# Side-chain changes in a minibinder against dCTP deaminase

The target was dCTP deaminase, an enzyme of nucleotide metabolism. The site combined strands bearing Val94, Phe107, His109 and Phe127 with neighbouring loops and a short helical stretch.

Target sequence: MTVLSQHDIQRSISKGNLGAVRNGKKLAVEPASMDLHIGDELKIPSATGTVVVDEEETYPDYYERSIEYSLKPGDFALAHTEEMVTIPPDMVGVLHGRSSVGRLGLFIHNAGFIDPGFRGQITLELFNASNHPIQLKEGMRACQLAIHELKTMPDSAYSDENGNKYSDQTGATPSRLYEDFQ

The binder had 65 residues and two main helices. Starting sequence: HMTEKEETLQEARELAEMARSFIRQNLADGHITREQHDAQIAYFDRENAKELAGLAYAFKEAGLD

Folding the sequences together gives this model.
């Protein structure tokens, strides 16, 4: 059975193998998932032209705003989790949205899973699909992280170093898709 | 009784349908053009597909599929 009990999740957190830290405190663990909270900034893209995926110079610049900046209808923005998330090399994190946020017409995406060995703040993609401005609050619940144990540890989780994490990402990280073409 | 996998996938699909419902209503209310509606639907369909694929991958790697 790869579904961890609350006791097993709590024991993994206590050992430092699995966790999320919010404002210097570890989050309370729920049996199947943890709530993650939105951090303090938005990155708003400024591009007015076509983004050409293999041309870095066409990618948008981003300007930073407080998380309480009103997202207008149709706005896209990047945010980050308040938490620094650590995923052990034998587990995956799975992010999914909250229906209470979706009912406001705000939709949060993040690629569906968090790789084994990830450390950092998770980048959140926000879209205001409503017909009214939405003002967020720092530290509001944004999404949920579910943790699943892998039956077989992927070799790629250690691709460049023994036991090292890929990176300690902070803040929202814009797309670097142009690198796939270089 | 639903498994954790089934519940998570259902939540992801429900959120995607909420997004489509907002976009359809915006077109019906005249707040966006048909072209904008189609582009927004395509965007959310791509993001939902990535989310579902990521969830399906995670459940497969965890042996819950």
């Amino acid at each position: 059975m790869t579904v961890l009990s609350q006791h097993d999740i709590q024991r993994s957190i206590s050992k430092g193998n699995l966790g999320a830290v919010r404002n210097g405190k570890k989050l309370a663990v729920e049996p199947a998932s943890m709530d993650l909270h939105i951090g303090d900034e938005l990155k708003i893209p400024s591009a007015t032209g076509t983004v050409v995926v293999d041309e870095e110079e066409t990618y948008p610049d981003y300007y930073e705003r407080s998380i309480e900046y009103s997202l207008k209808p149709g706005d896209f923005a990047l945010a980050h989790t308040e938490e620094m998330v650590t995923i052990p090399p034998d587990m995956v994190g799975v992010l999914h949205g909250r229906s209470s946020v979706g009912r406001l017409g705000l939709f949060i995406h993040n690629a569906g899973f968090i790789d084994p060995g990830f450390r950092g703040q998770i980048t959140l993609e926000l879209f205001n699909a409503s017909n009214h401005p939405i003002q967020l609050k720092e530290g509001m619940r944004a999404c949920q992280l579910a943790i699943h144990e892998l039956k077989t540890m992927p070799d790629s989780a250690y691709s460049d170093e023994n036991g090292n994490k890929y990176s300690d990402q902070t803040g929202a990280t814009p797309s670097r898709l142009y690198e796939d073409f270089q | 009784h639903m498994t954790e996998k089934e519940e998570t996938l259902q939540e992801a699909r429900e959120l995607a349908e909420m997004a489509r419902s907002f976009i359809r209503q915006n077109l019906a209310d005249g707040h966006i053009t048909r072209e904008q509606h189609d582009a927004q639907i395509a965007y959310f369909d791509r993001e939902n597909a990535k989310e579902l694929a990521g969830l399906a991958y995670a459940f497969k790697e965890a042996g819950l599929d």

Everything said here about binding, structures and outcomes alike, came from computation and was not measured. Each mutant was made from the working design, meaning the best one so far, and compared with it. Below, positions up to 65 belong to the binder and all higher numbers to the target.

## E51M/L55I

Binder Glu51 and Leu55 sat in helix 2. Their original partners were unknown, because the starting design could not be placed reliably on the target.

The mutant far outperformed the start in silico and became the working design. Met51 lay against target His109 and Asn110, and Ile55 against Val94 and Gly112. Trading a charge for a flexible nonpolar chain may have suited this surface, but neither change was tested alone.

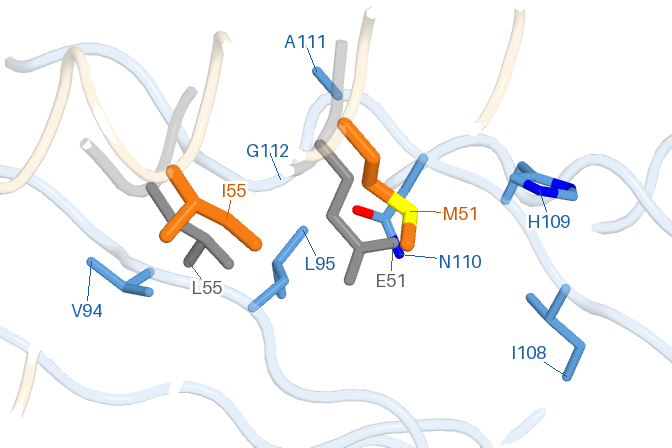
E51M/L55I near target Val94, His109, Asn110 and Gly112, with old side chains gray, new ones orange and target residues blue. Here and below, any dashes link polar atoms that lie close in one sampled model; only those that persist from model to model count as bonds in the text.

## E61L

Late in helix 2, binder Glu61 shared a backbone hydrogen bond with target Lys151.

Leucine was expected to enhance affinity and was kept. It preserved that bond, added another to the Thr152 backbone, and touched Val92, Leu150, Thr152 and Pro154. Binder Tyr57 also reached target Asp155, Tyr158 and Ser159, while Ala58 drew away from Val92. This largely nonpolar patch probably accommodated leucine more easily than a carboxylate.

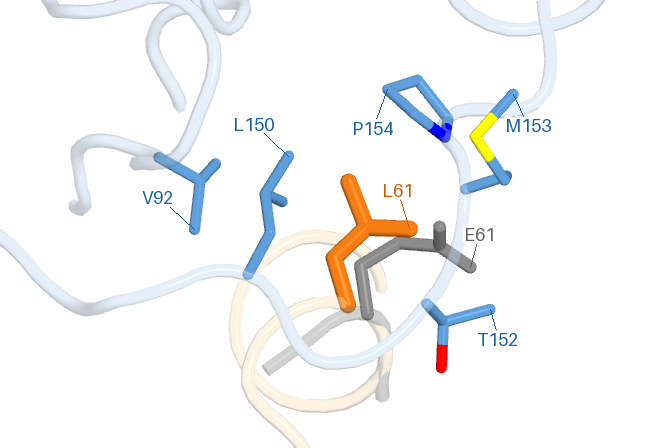
E61L beside target Val92, Leu150, Thr152 and Pro154.

## L15S/F44V

Binder Leu15 in helix 1 rested on target Gly97, Arg98 and Ser99, while Phe44 in helix 2 met Phe107, His109, Phe127 and Ala129.

This pair was expected to help, so it joined the working design. Ser15 only grazed the target, and Val44 retained just Phe107. Binder Glu11, Ala16 and Ile23 gained contacts with Gly97, Phe107 and Phe127 respectively, whereas Met18 and Phe22 left Phe107 and Asn48 lost its hydrogen bond to His109. Together, the smaller side chains may have let the helices settle differently.

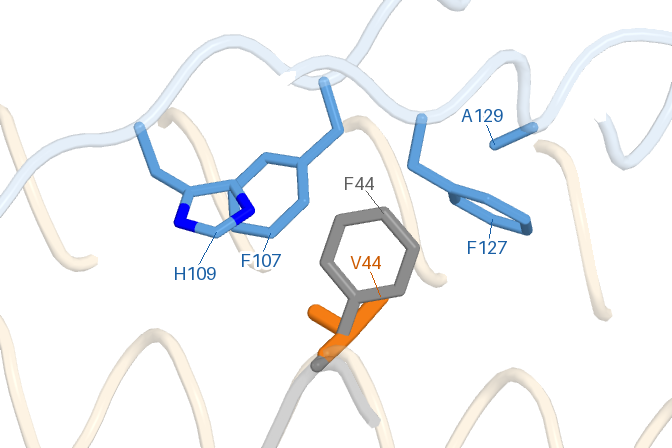
F44V with target Phe107, His109, Phe127 and Ala129.

## Y43V/M51G

In helix 2, binder Tyr43 leaned on target Phe76 and Phe127 and hydrogen-bonded to His109. Met51 covered His109 and Asn110.

The mutant underperformed badly in silico and was dropped. Val43 had no lasting partner and Gly51 merely skimmed the surface, although Val44 gained Phe127. Lost packing was a likely cause, perhaps compounded by glycine loosening the helix.

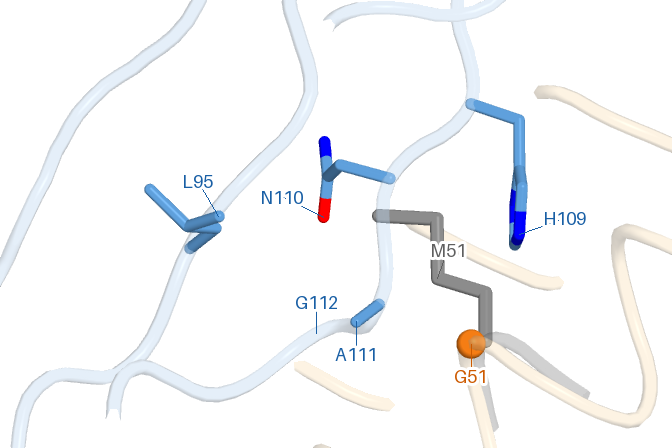
M51G near target His109, Asn110, Ala111 and Gly112.

## V44K/Y57F

Both of these helix 2 residues faced target rings: Val44 touched Phe107, and Tyr57 touched Phe113.

The changes were expected to reduce affinity sharply and were discarded. No reliable binding arrangement emerged. A lysine charge against Phe107 seemed the harsher change, but losing the tyrosine hydroxyl could also have mattered.

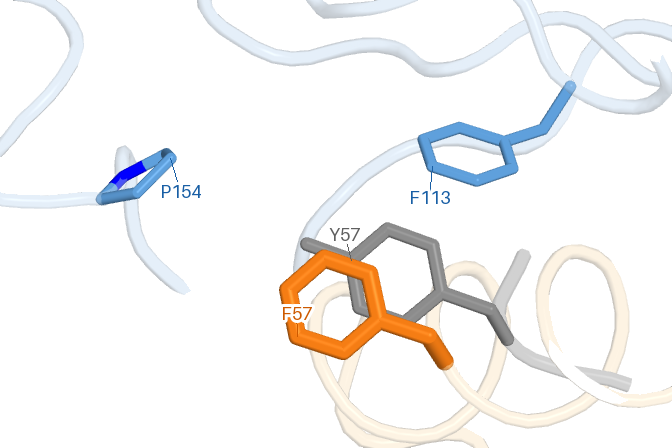
Y57F beside target Phe113 and Pro154.

## S15Q/E47A

Binder Ser15 brushed target Phe107 and Ile108. Glu47 in helix 2 lay on His109, close to the like charge of target Glu125.

Predicted binding was essentially unchanged, and the working design stood. Gln15 made only glancing contacts, while Ala47 met Phe107 and His109. Removing the apparent repulsion brought no net gain, so either both positions were tolerant or the effects cancelled.

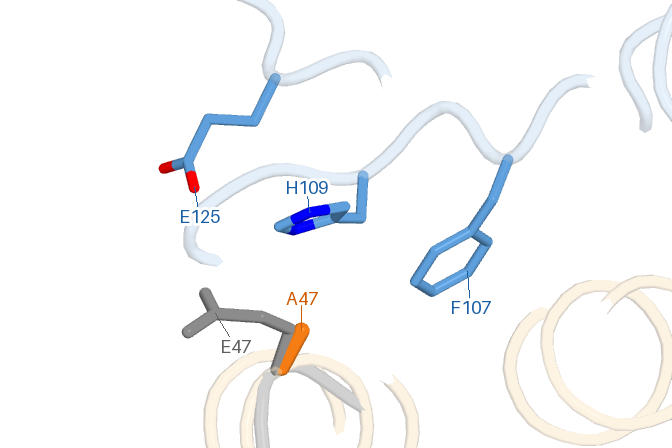
E47A with target Phe107, His109 and Glu125.

## F22I

From helix 1, binder Phe22 spanned target Arg103, Leu104, Gly105, Ala129 and Ser130.

Isoleucine was expected to hurt and was not kept. It held only Ala129, suggesting that a short, branched chain could not bridge the two target segments as the ring had.

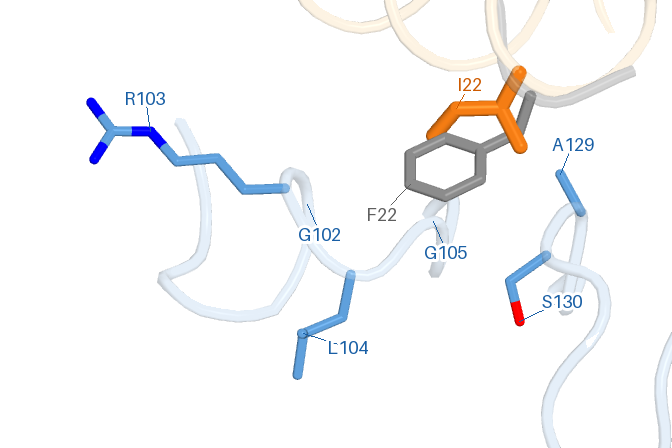
F22I among target Arg103, Leu104, Gly105, Ala129 and Ser130.

## A58G

Binder Ala58 in helix 2 sat just within reach of target Val92, Gly93, Val94 and Phe113.

In silico the change made little difference, so alanine stayed. Gly58 remained near most of those residues, Leu61 picked up Val92, and Glu11 formed a salt bridge with target Arg98. The methyl group apparently contributed little.

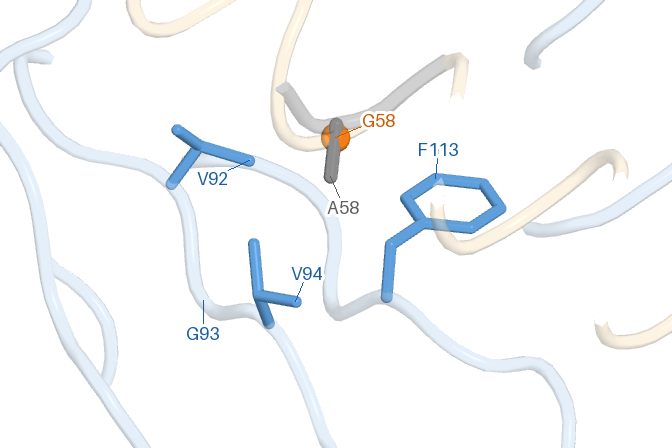
A58G near target Val92, Gly93, Val94 and Phe113.

## I23M/A58F

Binder Ile23 in helix 1 pressed against target Phe127 and Ala129, while Ala58 lightly touched the patch around Val94.

A large loss of affinity was expected, and the mutant was set aside. It could not be positioned with confidence. A phenyl ring may have been too bulky where alanine and glycine had fitted, though Met23 could have shared the blame.

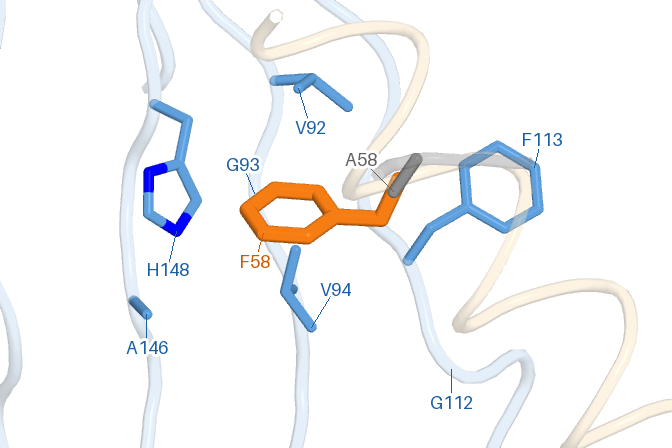
A58F, laid onto the earlier design's pose, with target Val92, Val94, Phe113 and His148.

## I23D/I55Y

Binder Ile23 contacted target Phe127 and Ala129, and Ile55 lay over Gly112.

This mutant fell far short of the working design in silico and was rejected. With no trustworthy complex to inspect, I could only infer that aspartate put a charge on a nonpolar patch, that tyrosine crowded the target backbone, or both.

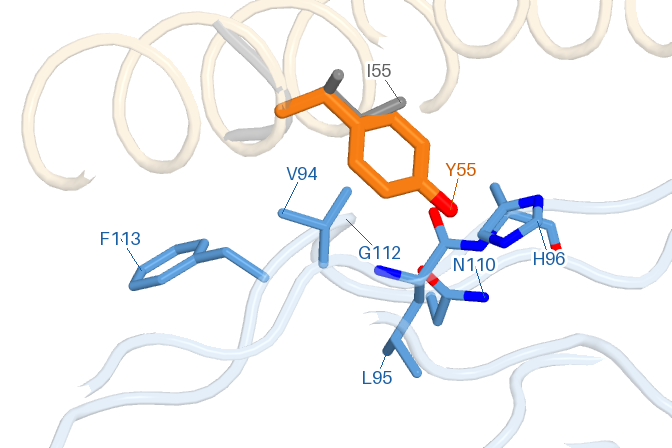
I55Y, laid onto the earlier design's pose, near target Val94, His96 and Gly112.

## E11F/N26H

In helix 1, binder Glu11 hydrogen-bonded to target His96 and the Gly97 backbone while resting on Arg98. Asn26 bonded to the Ala129 backbone.

Together the changes were expected to hurt greatly, and neither was kept. Phe11 lay along Gly97, Arg98 and Ser99 without the old hydrogen bonds, while His26 bonded to the backbones of Ala129, Ser130 and Asn131. Ala16 lost Phe107 and Val44 gained Phe127. Losing the glutamate's polar contacts may have been costly, but histidine's extra bonds did not prove it harmless.

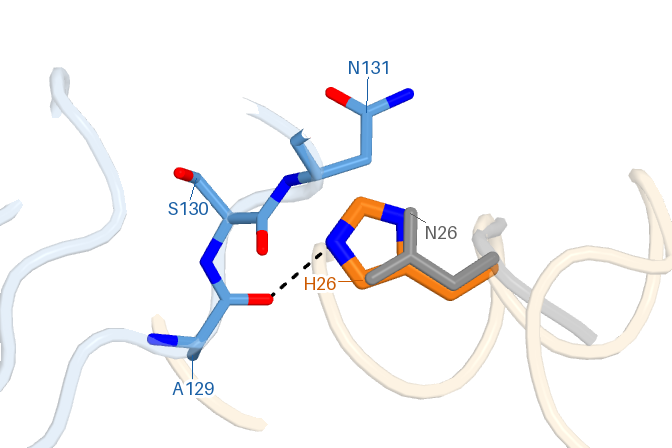
N26H beside target Ala129, Ser130 and Asn131.

## Q40I/G63D

Binder Gln40 in helix 2 touched target Phe127, and Gly63 in the terminal loop grazed Lys151.

The pair underperformed severely in silico and was abandoned. No dependable placement remained, so contacts could not explain the result, however attractive an aspartate near lysine might have looked.

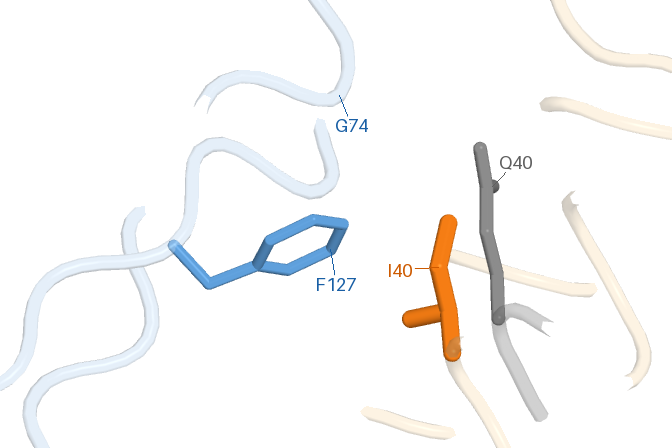
Q40I with target Gly74 and Phe127.

## L61R

In the working design, binder Leu61 touched target Leu150 and Thr152 and made backbone hydrogen bonds with Lys151 and Thr152.

Arginine was expected neither to help nor to hurt appreciably, and leucine stayed. Arg61 retained the Leu150 contact and the Lys151 bond. Its long aliphatic stem probably stood in for leucine, which the shorter, negatively charged glutamate had done less well.

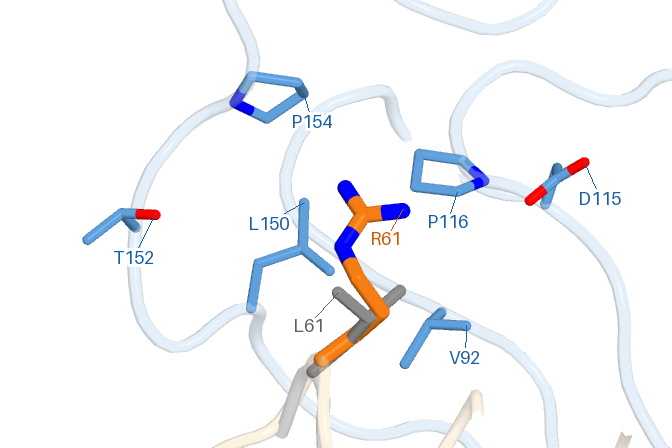
L61R near target Val92, Asp115, Leu150 and Thr152.

## N26L

Binder Asn26, late in helix 1, offered a hydrogen bond to the backbone of target Ala129.

This change alone was expected to reduce affinity drastically, so it was dropped. The binder no longer had a well-defined position. Leucine is similar in size but its side chain cannot hydrogen-bond, which pointed to a need for polarity here.

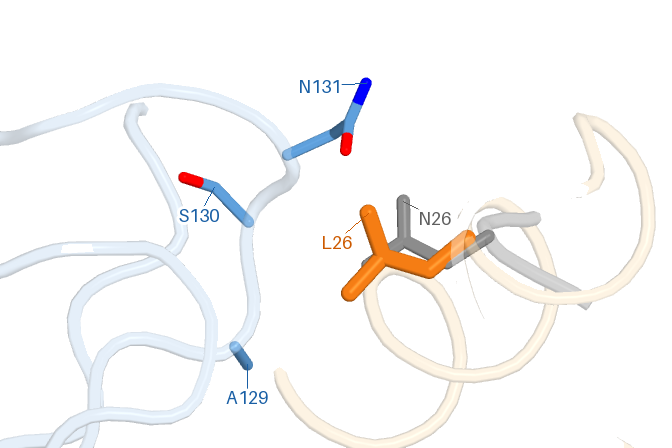
N26L, laid onto the earlier design's pose, with target Ala129, Ser130 and Asn131.

## E47S/M51L

Binder Glu47 and Met51, a helical turn apart, both contacted target His109, and Met51 also reached Asn110.

The working design far outperformed this mutant in silico and was retained. Ser47 touched Phe107 and His109, with a backbone hydrogen bond to the latter, but Leu51 kept only Asn110. Tyr43 gained Phe107 and lost its His109 bond, while Glu11 lost its Gly97 bond and Ala16 left Phe107. Since alanine had seemed tolerable at 47, leucine's shorter reach was the likelier cause, though it was not isolated.

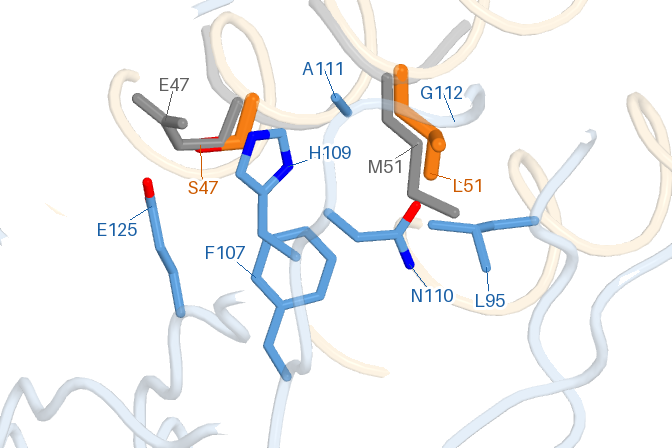
E47S/M51L with target Phe107, His109, Asn110 and Glu125.

## F22M/N48H

Binder Phe22 bridged the target segments around Leu104 and Ala129, whereas Asn48 in helix 2 had no consistent partner.

The mutant was expected to reduce affinity and was not carried forward. Met22 kept most of the ring's contacts but missed Arg103, and His48 found no stable partner either. Ala16, Met18 and Met51 lost Phe107, Gly102 and Asn110 respectively. As with F22I, losing the ring plausibly mattered, though His48 may have contributed.

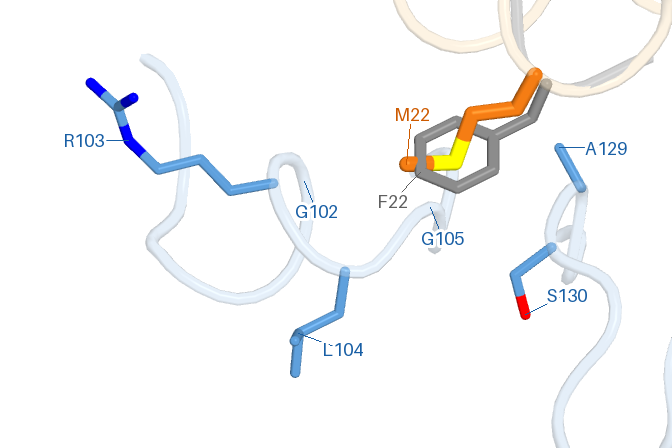
F22M among target Arg103, Leu104, Gly105, Ala129 and Ser130.

## L15S/F44V/E51M/L55I/E61L

The best design overall carried these five changes and far outperformed the start in silico, with a confidently predicted interface.

Final sequence: HMTEKEETLQEARESAEMARSFIRQNLADGHITREQHDAQIAYVDRENAKMLAGIAYAFKLAGLD

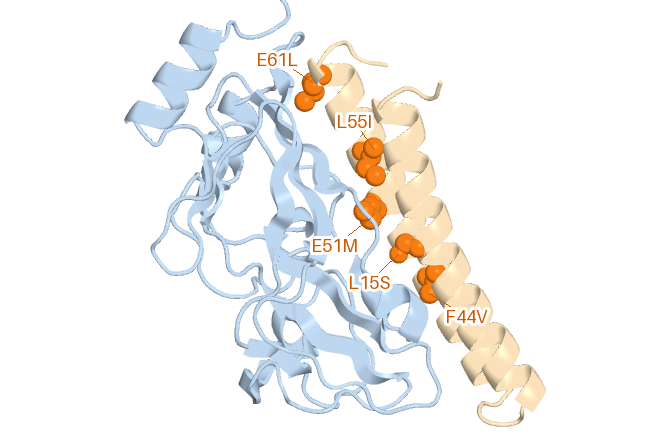
The final complex, with the target pale blue, the binder pale orange and side chains that differ from the start as orange spheres.

## What the target wanted from a binder

On binder helix 1, the predictions favored an aromatic ring at 22, bridging target Arg103 and Ala129, and asparagine at 26, bonding to the Ala129 backbone. Single changes supported both. Paired changes also suggested keeping a hydrogen-bonding Glu11 near target His96 and a nonpolar Ile23 on Phe127.

On helix 2, they favored Tyr43 and a long, flexible Met51 around target His109, a compact Val44 on Phe107, and Ile55 over Gly112, all on evidence from paired changes. Position 61 did best with a chain able to lie against Leu150, whether leucine or arginine. Position 58 accepted alanine or glycine, and 15 and 47 appeared to allow some variation.

The predictions disfavored mutants that put charge at 23 or 44, added bulky rings at 55 or 58, shortened the side chains at 22, 43 or 51, or removed the polar groups at 11 or 26.